# Side-chain changes in a minibinder against an Enterococcus LytTR domain

The target is an HTH LytTR-type domain-containing protein from Enterococcus hirae. Its binding site spans a largely hydrophobic helical face, nearby loops and the C-terminal end of the chain.

Target sequence: MTTYTDLVYLTFLYKVEALDYIVKDNMDTFQKRVMECIDVAIERYLNTNLETRPQIWIKNGPIDVKLYVDEIFYFESSPTPHKLIVYLDNRRIEYIGKIKEVESMYEVFCRCHQSYVVNLMNVKEINKKERVITMSNGAKCLVSTRHLKKVVNQFKKLTSC

The starting binder has 63 residues and three helices: DFLSFLFSLFKALFGGDDEVSEEDFKTFTSALMKVAKKRGWDKDPNFYYYFYRFKYYYYYYYQ

Predicted structure:
């Protein structure tokens, strides 16, 4: 399902070759042309494609549970070996999982402590002096000295443009 | 998928005969965010998710 998108892509290739010569001497015009191309290309992509809401699947005993990434606040190692606790806004689910696998599952899942992985999408603030992360629902997670620099850098990348 | 589409678009706009540069990438991502704000896409968590992944994979593969 890409024939129309392929035509748009070829048209952009042609236009970029024609514009490269002039526009690199005029950054305001170049920026505007780039924005116009992005606007058209993405609108056409979205009109021909469905995007799904990012999700994970976990097992809660005999039940498979679907969780949307944006609903997840953080993960914690369970006192029970081989289990994790995933925290949502007002509830939590314990399940079989490994914290190292969770931290690599989505780029927004950031290891901040040997026992914690936070979802950067739902972080409200990071207090570097106190080494505490406050989630948007008010929950607080500790940040280890070892992980502090990475968490702060990744949070900055998410919130800056 | 949308991530692959973003890389294709980036290379289409900047990837002529020369290798793309970090300056080209910053120009593209700045333009992308300006379009997103104009269209209201910046209020969609899915947009931020893909935007962050796009930057992450660029620096992972092109550093």
């Amino acid at each position: 399902m890409t024939t129309y998108t392929d035509l748009v892509y070829l048209t952009f290739l042609y236009k970029v070759e024609a514009l490269d010569y002039i526009v690199k001497d005029n950054m305001d015009t170049f920026q505007k042309r780039v924005m116009e191309c992005i606007d058209v290309a993405i609108e056409r992509y979205l009109n021909t494609n469905l995007e799904t809401r990012p999700q994970i699947w976990i097992k809660n005993g005999p039940i498979d549970v679907k969780l949307y990434v944006d609903e997840i606040f953080y993960f914690e190692s369970s006192p029970t070996p081989h289990k994790l606790i995933v925290y949502l806004d007002n509830r939590r689910i314990e399940y079989i999982g490994k914290i190292k696998e969770v931290e690599s599952m989505y780029e927004v899942f950031c290891r901040c402590h040997q026992s914690y992985v936070v979802n950067l999408m739902n972080v409200k603030e990071i207090n570097k002096k106190e080494r505490v992360i406050t989630m948007s629902n008010g929950a607080k997670c500790l940040v280890s000295t070892r992980h502090l620099k990475k968490v702060v850098n990744q949070f900055k990348k998410l919130t800056s443009c | 998928d949308f991530l692959s589409f973003l890389f294709s678009l980036f290379k289409a706009l900047f990837g002529g005969d020369d290798e793309v540069s970090e300056e080209d990438f910053k120009t593209f991502t700045s333009a992308l965010m300006k379009v997103a704000k104009k269209r209201g896409w910046d209020k969609d968590p899915n947009f931020y998710y893909y935007f962050y992944r796009f930057k992450y994979y660029y620096y992972y593969y092109y550093q």

Binder helices 1 and 2 lie along the target helix carrying V34, I38 and I42, while helix 3 reaches target E107, V108 and L158. Every structure and outcome here is a computer prediction, with nothing measured in the lab. Changes are always to the binder, and each variant is built on and compared with the baseline, the best design so far.

1. Changing L to F at position 13, A to L at 31 and Y to R at 48 is likely an improvement. In helix 1, leucine reached only target C37, whereas F13 also meets Y14, K15, A18, F30 and V34. In helix 2, L31 adds target Q31, and in helix 3, R48 hydrogen-bonds to the backbone of target M121. Any of these could contribute, and all three enter the baseline.

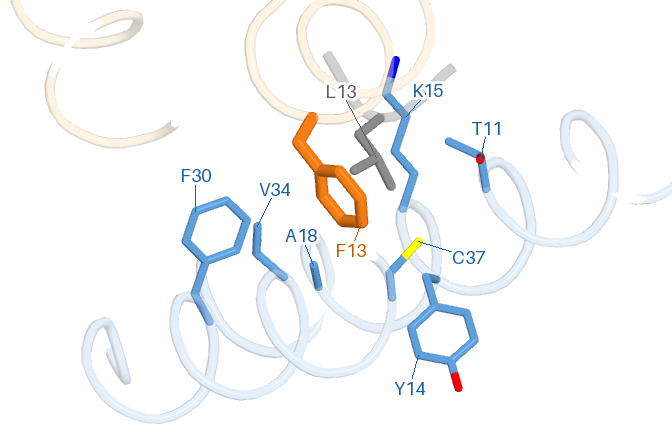
L to F at position 13, with the old side chain gray, the new one orange and target residues, including Y14, F30, V34 and C37, blue. Only one of the repeated predictions is pictured each time, with dashes for its possible hydrogen bonds; a bond that most other predictions lack is treated as absent in the text.

2. The predicted outcome of Y to F at position 52 is a large gain in binding. This helix 3 ring keeps its contacts with target E107, V108, L120 and L158 and adds T159, while giving up a hydrogen bond to the E107 backbone. A hydroxyl probably costs more to bury in these greasy surroundings than its bond repays. F52 joins the baseline.

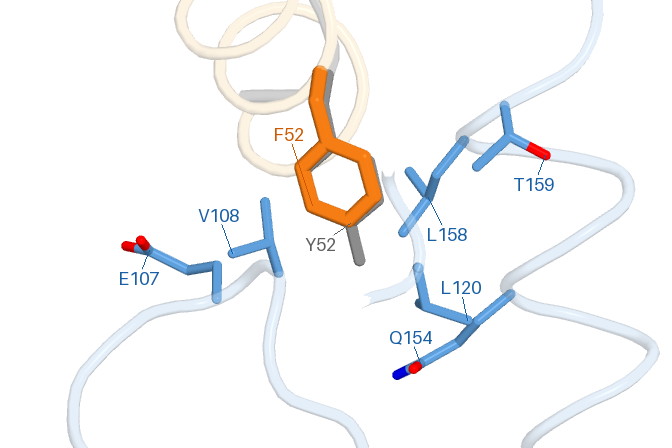
Y to F at position 52, with target E107, V108, L120, L158 and T159.

3. With N to E at position 46, predicted binding holds steady. Glutamate stays against target R53 but loses asparagine's hydrogen bond to the target E51 backbone. That bond may be dispensable, or the nearby positive charge may compensate. The baseline keeps N46.

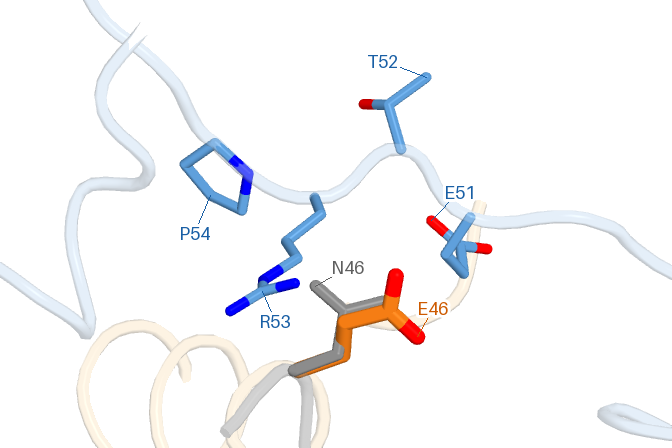
N to E at position 46, near target E51 and R53.

4. Changing F to I at position 5, K to E at 38 and R to M at 39 is likely a setback. F5 touched target L7, A41, I42 and Y45, but isoleucine retains only Y45. E38 merely grazes target M35, and M39 cannot form arginine's salt bridges to target D39 and E43. Lost packing and lost charge pairing are both plausible causes, and the baseline stands.

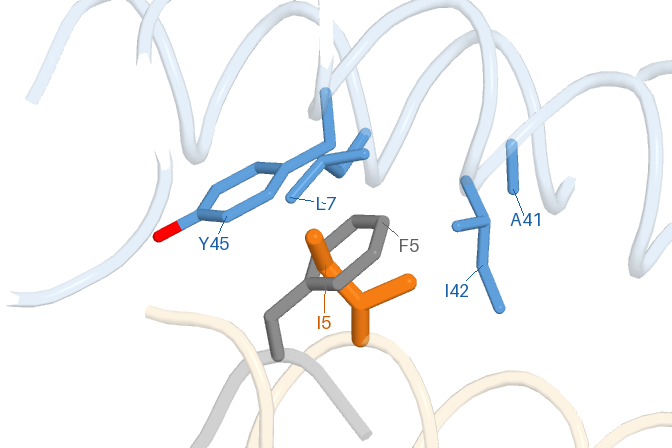
F to I at position 5, with target L7, A41, I42 and Y45.

5. The computed outcome of F to M at position 5, L to Y at 6 and K to L at 55 is a loss of binding. M5 no longer reaches target L7, though Y6 settles against target I42. L55 adds target C161 but drops lysine's hydrogen bonds to the L158 and S160 backbones, which a hydrocarbon side chain cannot make. None is kept.

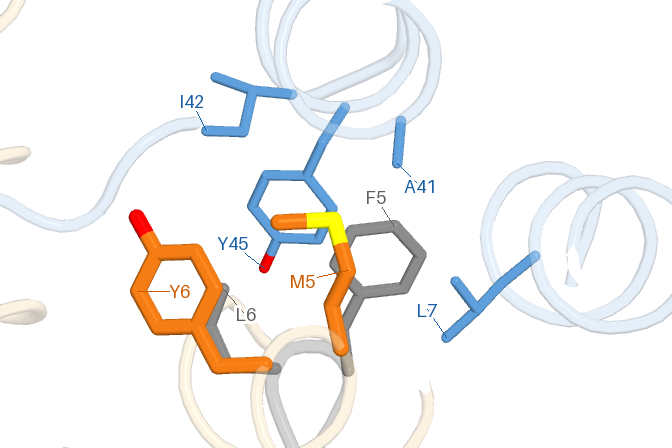
F to M at position 5 and L to Y at 6, with target L7, A41, I42 and Y45.

6. With R to F at position 48 and F to Y at 51, predicted binding weakens sharply. F48 loses the hydrogen bond to the target M121 backbone and only brushes that residue. Position 51 is marginal to target C161 with either ring. The clearer contact loss is at 48, although the effects cannot be separated. Both changes are dropped.

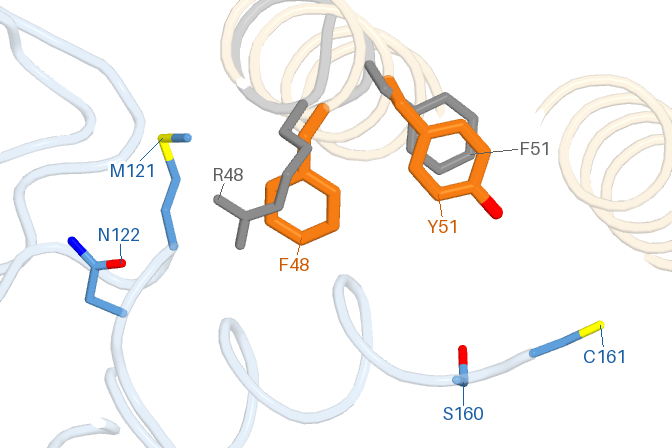
R to F at position 48 and F to Y at 51, near target M121 and C161.

7. Changing A to E at position 12, Y to I at 49 and Y to M at 56 is likely a major setback. E12 gains a salt bridge to target K15. However, I49 loses target Y106 and V108 while picking up V69, and M56 trades target L158 for Q154. The broad rings may cover this surface better than aliphatic chains do. The baseline is unchanged.

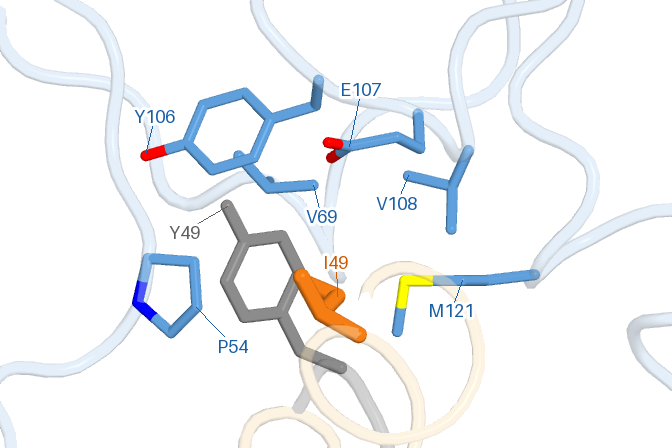
Y to I at position 49, with target P54, V69, Y106, V108 and M121.

8. The predicted outcome of L to H at position 9 and L to P at 32 is a large loss of binding. The binder sits differently, with H9 against target A41 and R44, and P32 lacking leucine's contact with target I38. Proline may disrupt helix 2, and histidine brings polarity to a hydrophobic face. Both leucines stay.

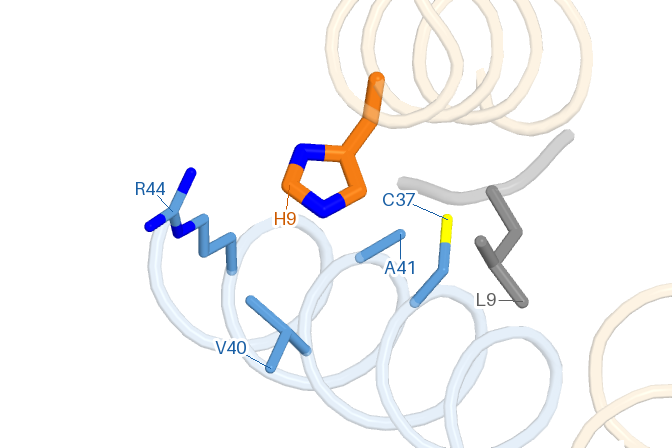
L to H at position 9, with the old binder laid onto the new pose near target A41 and R44.

9. With F to L at position 13, L to A at 31 and F to Y at 52, modelled binding weakens greatly. These starting residues bring back thinner packing: L13 touches only target C37, and A31 skims the target helix. Y52 hydrogen-bonds to target Q154 but loses T159. Variant 2 suggests that position 52 explains at least part of the drop. The reversions are discarded.

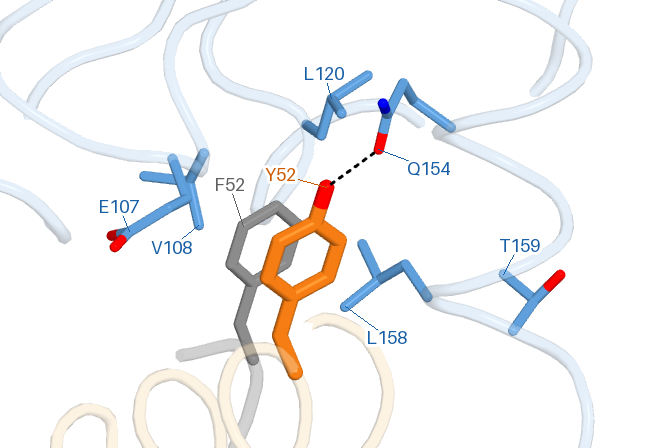
F to Y at position 52, with target E107, Q154, L158 and T159.

10. Changing V to W at position 35, R to F at 48 and Y to E at 59 is likely a large step back. W35 shifts from target M35 toward I42 and hydrogen-bonds to D39, while binder R39 loses its salt bridge to target E43, possibly through crowding. F48 again lacks the bond to the target M121 backbone. E59 forms a salt bridge with target K157, but the set is not kept.

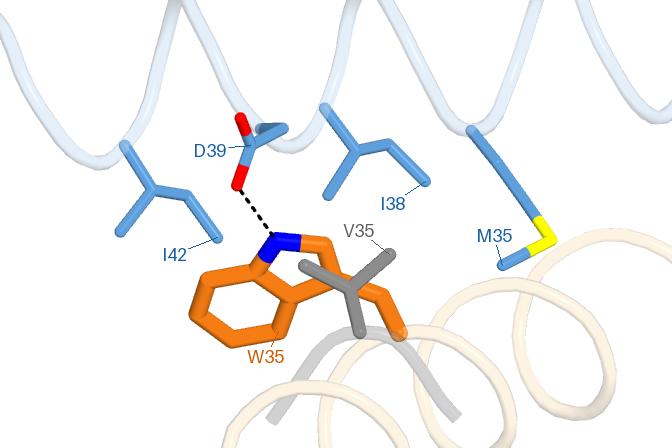
V to W at position 35, with target M35, I38, D39 and I42.

11. The expected outcome of D to I at position 1, F to Y at 5 and Y to L at 60 is a loss of binding. At the N-terminus, I1 replaces a backbone hydrogen bond to target Y45 with packing. Y5 gains target Y4 but leaves I42, and L60 loses touch with target L158. Several small losses may add up, and the baseline stands.

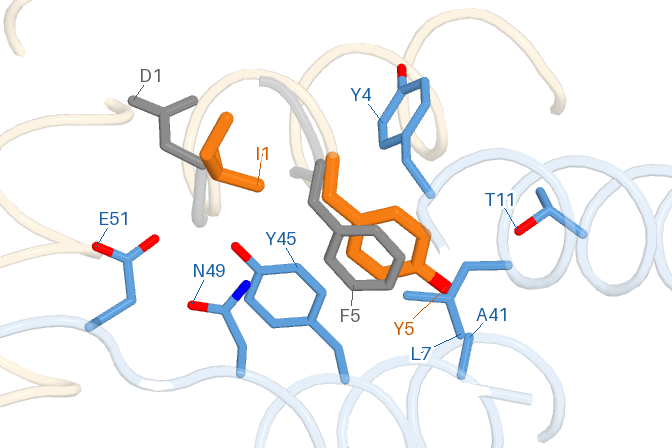
F to Y at position 5 and D to I at 1, near target Y4, L7, A41 and Y45.

12. With F to Y at position 2 and F to N at 28, predicted binding falls steeply. F2 lay against target I42, Y45 and E51, and F28 against target I38. The variant has no reliable placement, so its contacts cannot be read. Added polarity may harm the interface or the binder's own fold. Both phenylalanines remain.

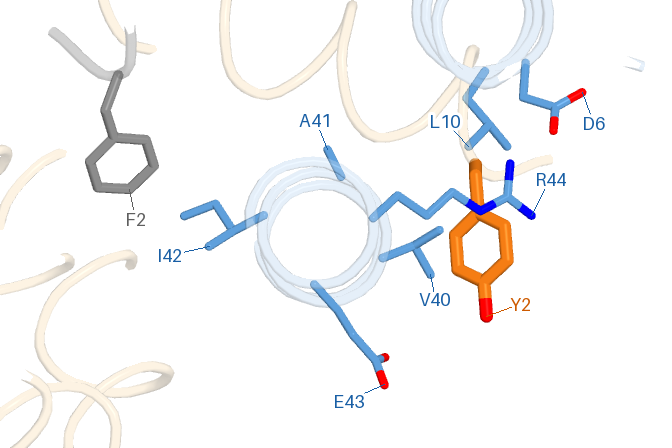
F to Y at position 2, with the variant laid onto the earlier pose near target A41, I42 and E43.

13. Changing F to L at position 5 and K to R at 38 is likely an improvement. L5 preserves the contacts with target L7, A41, I42 and Y45, a set that isoleucine, methionine and tyrosine each covered only partly. Lysine had no stable partner, whereas R38 forms a salt bridge with target D39. Neither change is tested alone, and both enter the baseline.

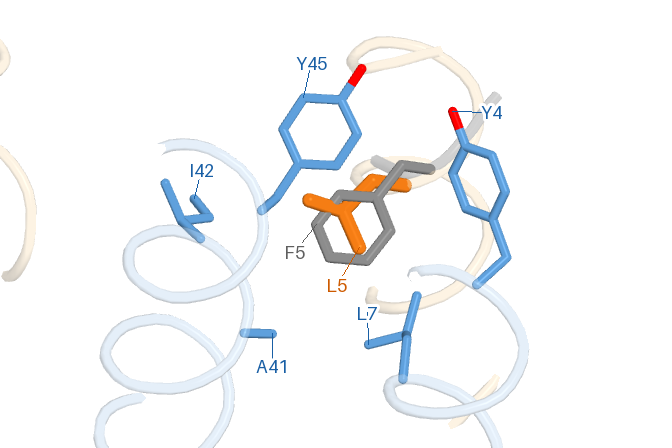
F to L at position 5, with target L7, A41, I42 and Y45.

14. The predicted outcome of L to F at position 9 is a loss of binding. The ring keeps target A41 but exchanges L7 and I38 for T11 and C37. Neighboring binder L5 also loses target A41 and I42, suggesting that the extra bulk unsettles helix 1. L9 stays.

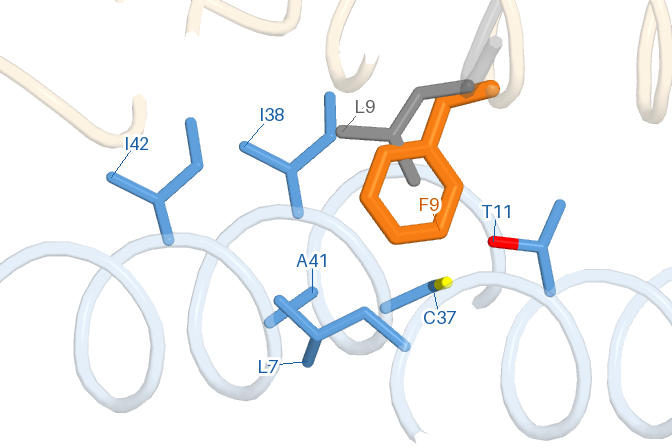
L to F at position 9, with target L7, T11, C37, I38 and A41.

15. With Y to F at position 56, computed binding is essentially unchanged. Either ring rests against target E107 and L158. Unlike at position 52, the hydroxyl seems to be neither a help nor a burden. The baseline keeps Y56.

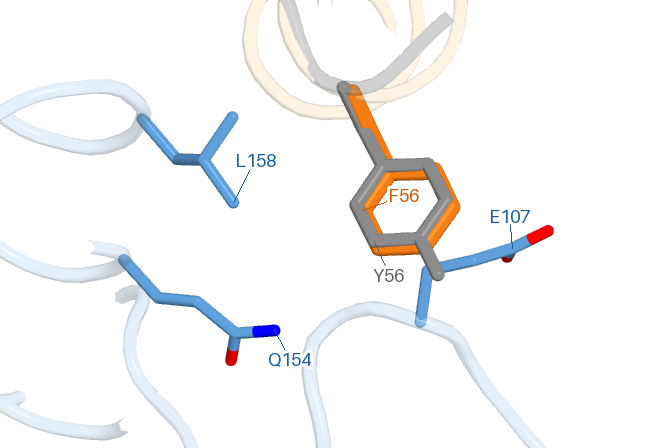
Y to F at position 56, with target E107 and L158.

16. Changing N to F at position 46 is likely a major setback. The ring leaves target R53 for L46 and E51, and the hydrogen bond to the E51 backbone disappears. Glutamate lost that bond without a predicted penalty, so bulk or lost polarity is the likelier cause. N46 stays.

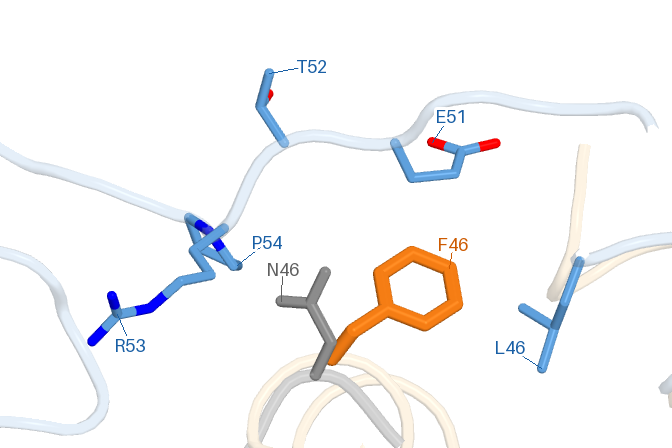
N to F at position 46, with target L46, E51 and R53.

17. The modelled outcome of R to N at position 38, R to D at 39 and P to H at 45 is a large loss of binding. The salt bridges to target D39 and E43 vanish, and the new aspartate sits close to the like charge of target D39. H45, in helix 3, adds a hydrogen bond to target D70 and contact with R53, apparently too little to compensate. None is carried forward.

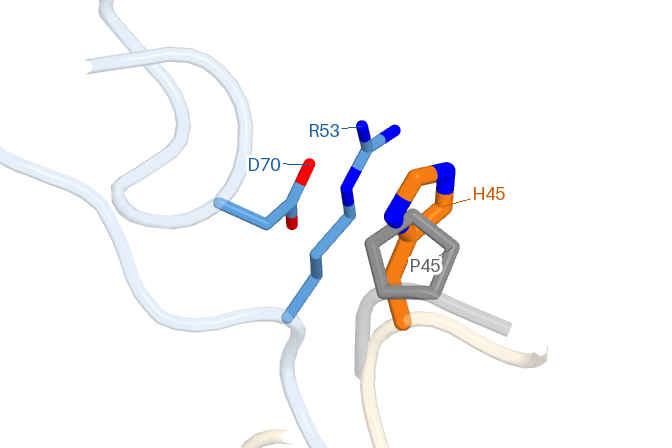
P to H at position 45, with target R53 and D70.

18. With G to D at position 16 and F to Y at 52, predicted binding weakens markedly. Glycine, in a loop, grazed target K15, and aspartate finds no lasting partner. Y52 hydrogen-bonds to target Q154 and the E107 backbone but again loses T159. This fits the earlier preference for phenylalanine, though replacing a flexible glycine may also matter. The baseline stands.

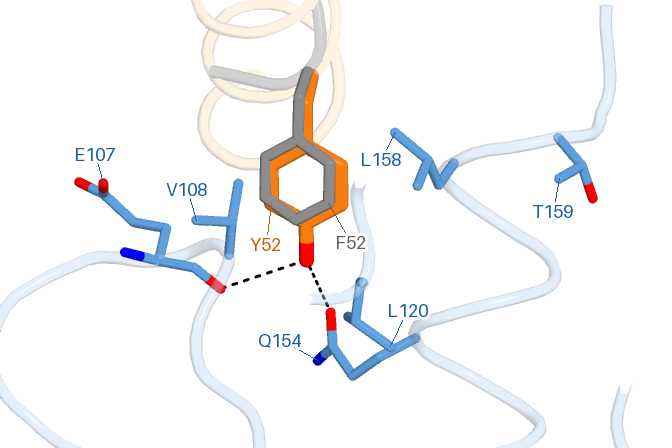
F to Y at position 52, with target E107, V108, L120, Q154 and T159.

19. Changing L to S at position 31, W to H at 41 and Y to H at 56 is likely a major setback. S31 loses leucine's snug fit against target Q31, V34 and M35. In the loop after helix 2, H41 keeps target I42 and L46 and hydrogen-bonds to E43, while H56 keeps target E107 and L158. These smaller, more polar residues probably bury less hydrophobic surface. None is kept.

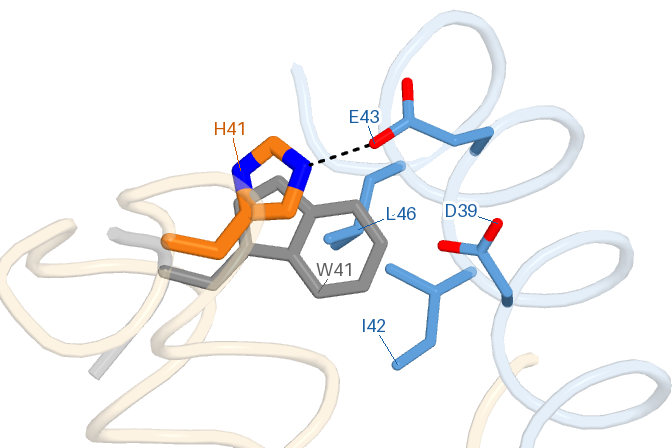
W to H at position 41, with target I42, E43 and L46.

The best design is variant 13, which carries L5, F13, L31, R38, R48 and F52. Its interface is confidently modelled, and it is predicted to bind far better than the start.

Final sequence: DFLSLLFSLFKAFFGGDDEVSEEDFKTFTSLLMKVAKRRGWDKDPNFRYYFFRFKYYYYYYYQ

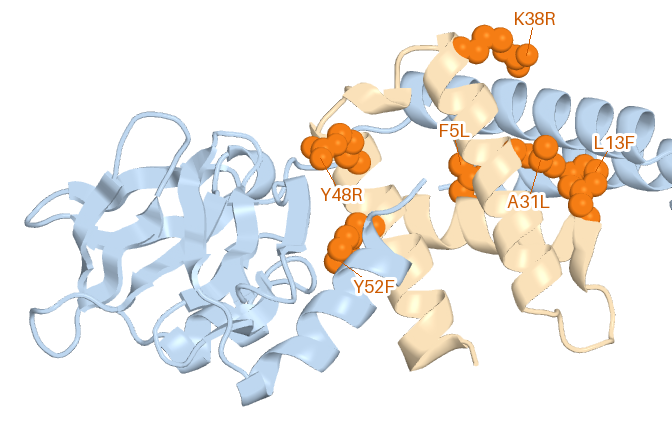
The final complex, with the target pale blue, the binder pale orange and side chains that differ from the start as orange spheres.

## What this target wants

Along the target's helical face, the predictions favor well-fitted hydrophobic residues: leucine at binder positions 5, 9 and 31, and phenylalanine at 13, supported by F2, F28, L32, V35 and W41. Beside target D39 and E43, they favor arginine at 38 and 39. Most of these preferences come from grouped changes, so individual contributions are uncertain.

In helix 3, the clearest predicted preference is phenylalanine at 52, against target V108, L120 and L158. Arginine at 48 and tyrosine at 49 also look useful. Position 56 accepts tyrosine or phenylalanine, and 46 accepts asparagine or glutamate.

The predictions argue against tyrosine at 52 and phenylalanine at 9 or 46. Less directly, they discourage negative charge facing target D39, proline at 32, and polar replacements on the hydrophobic face, even when a new hydrogen bond forms.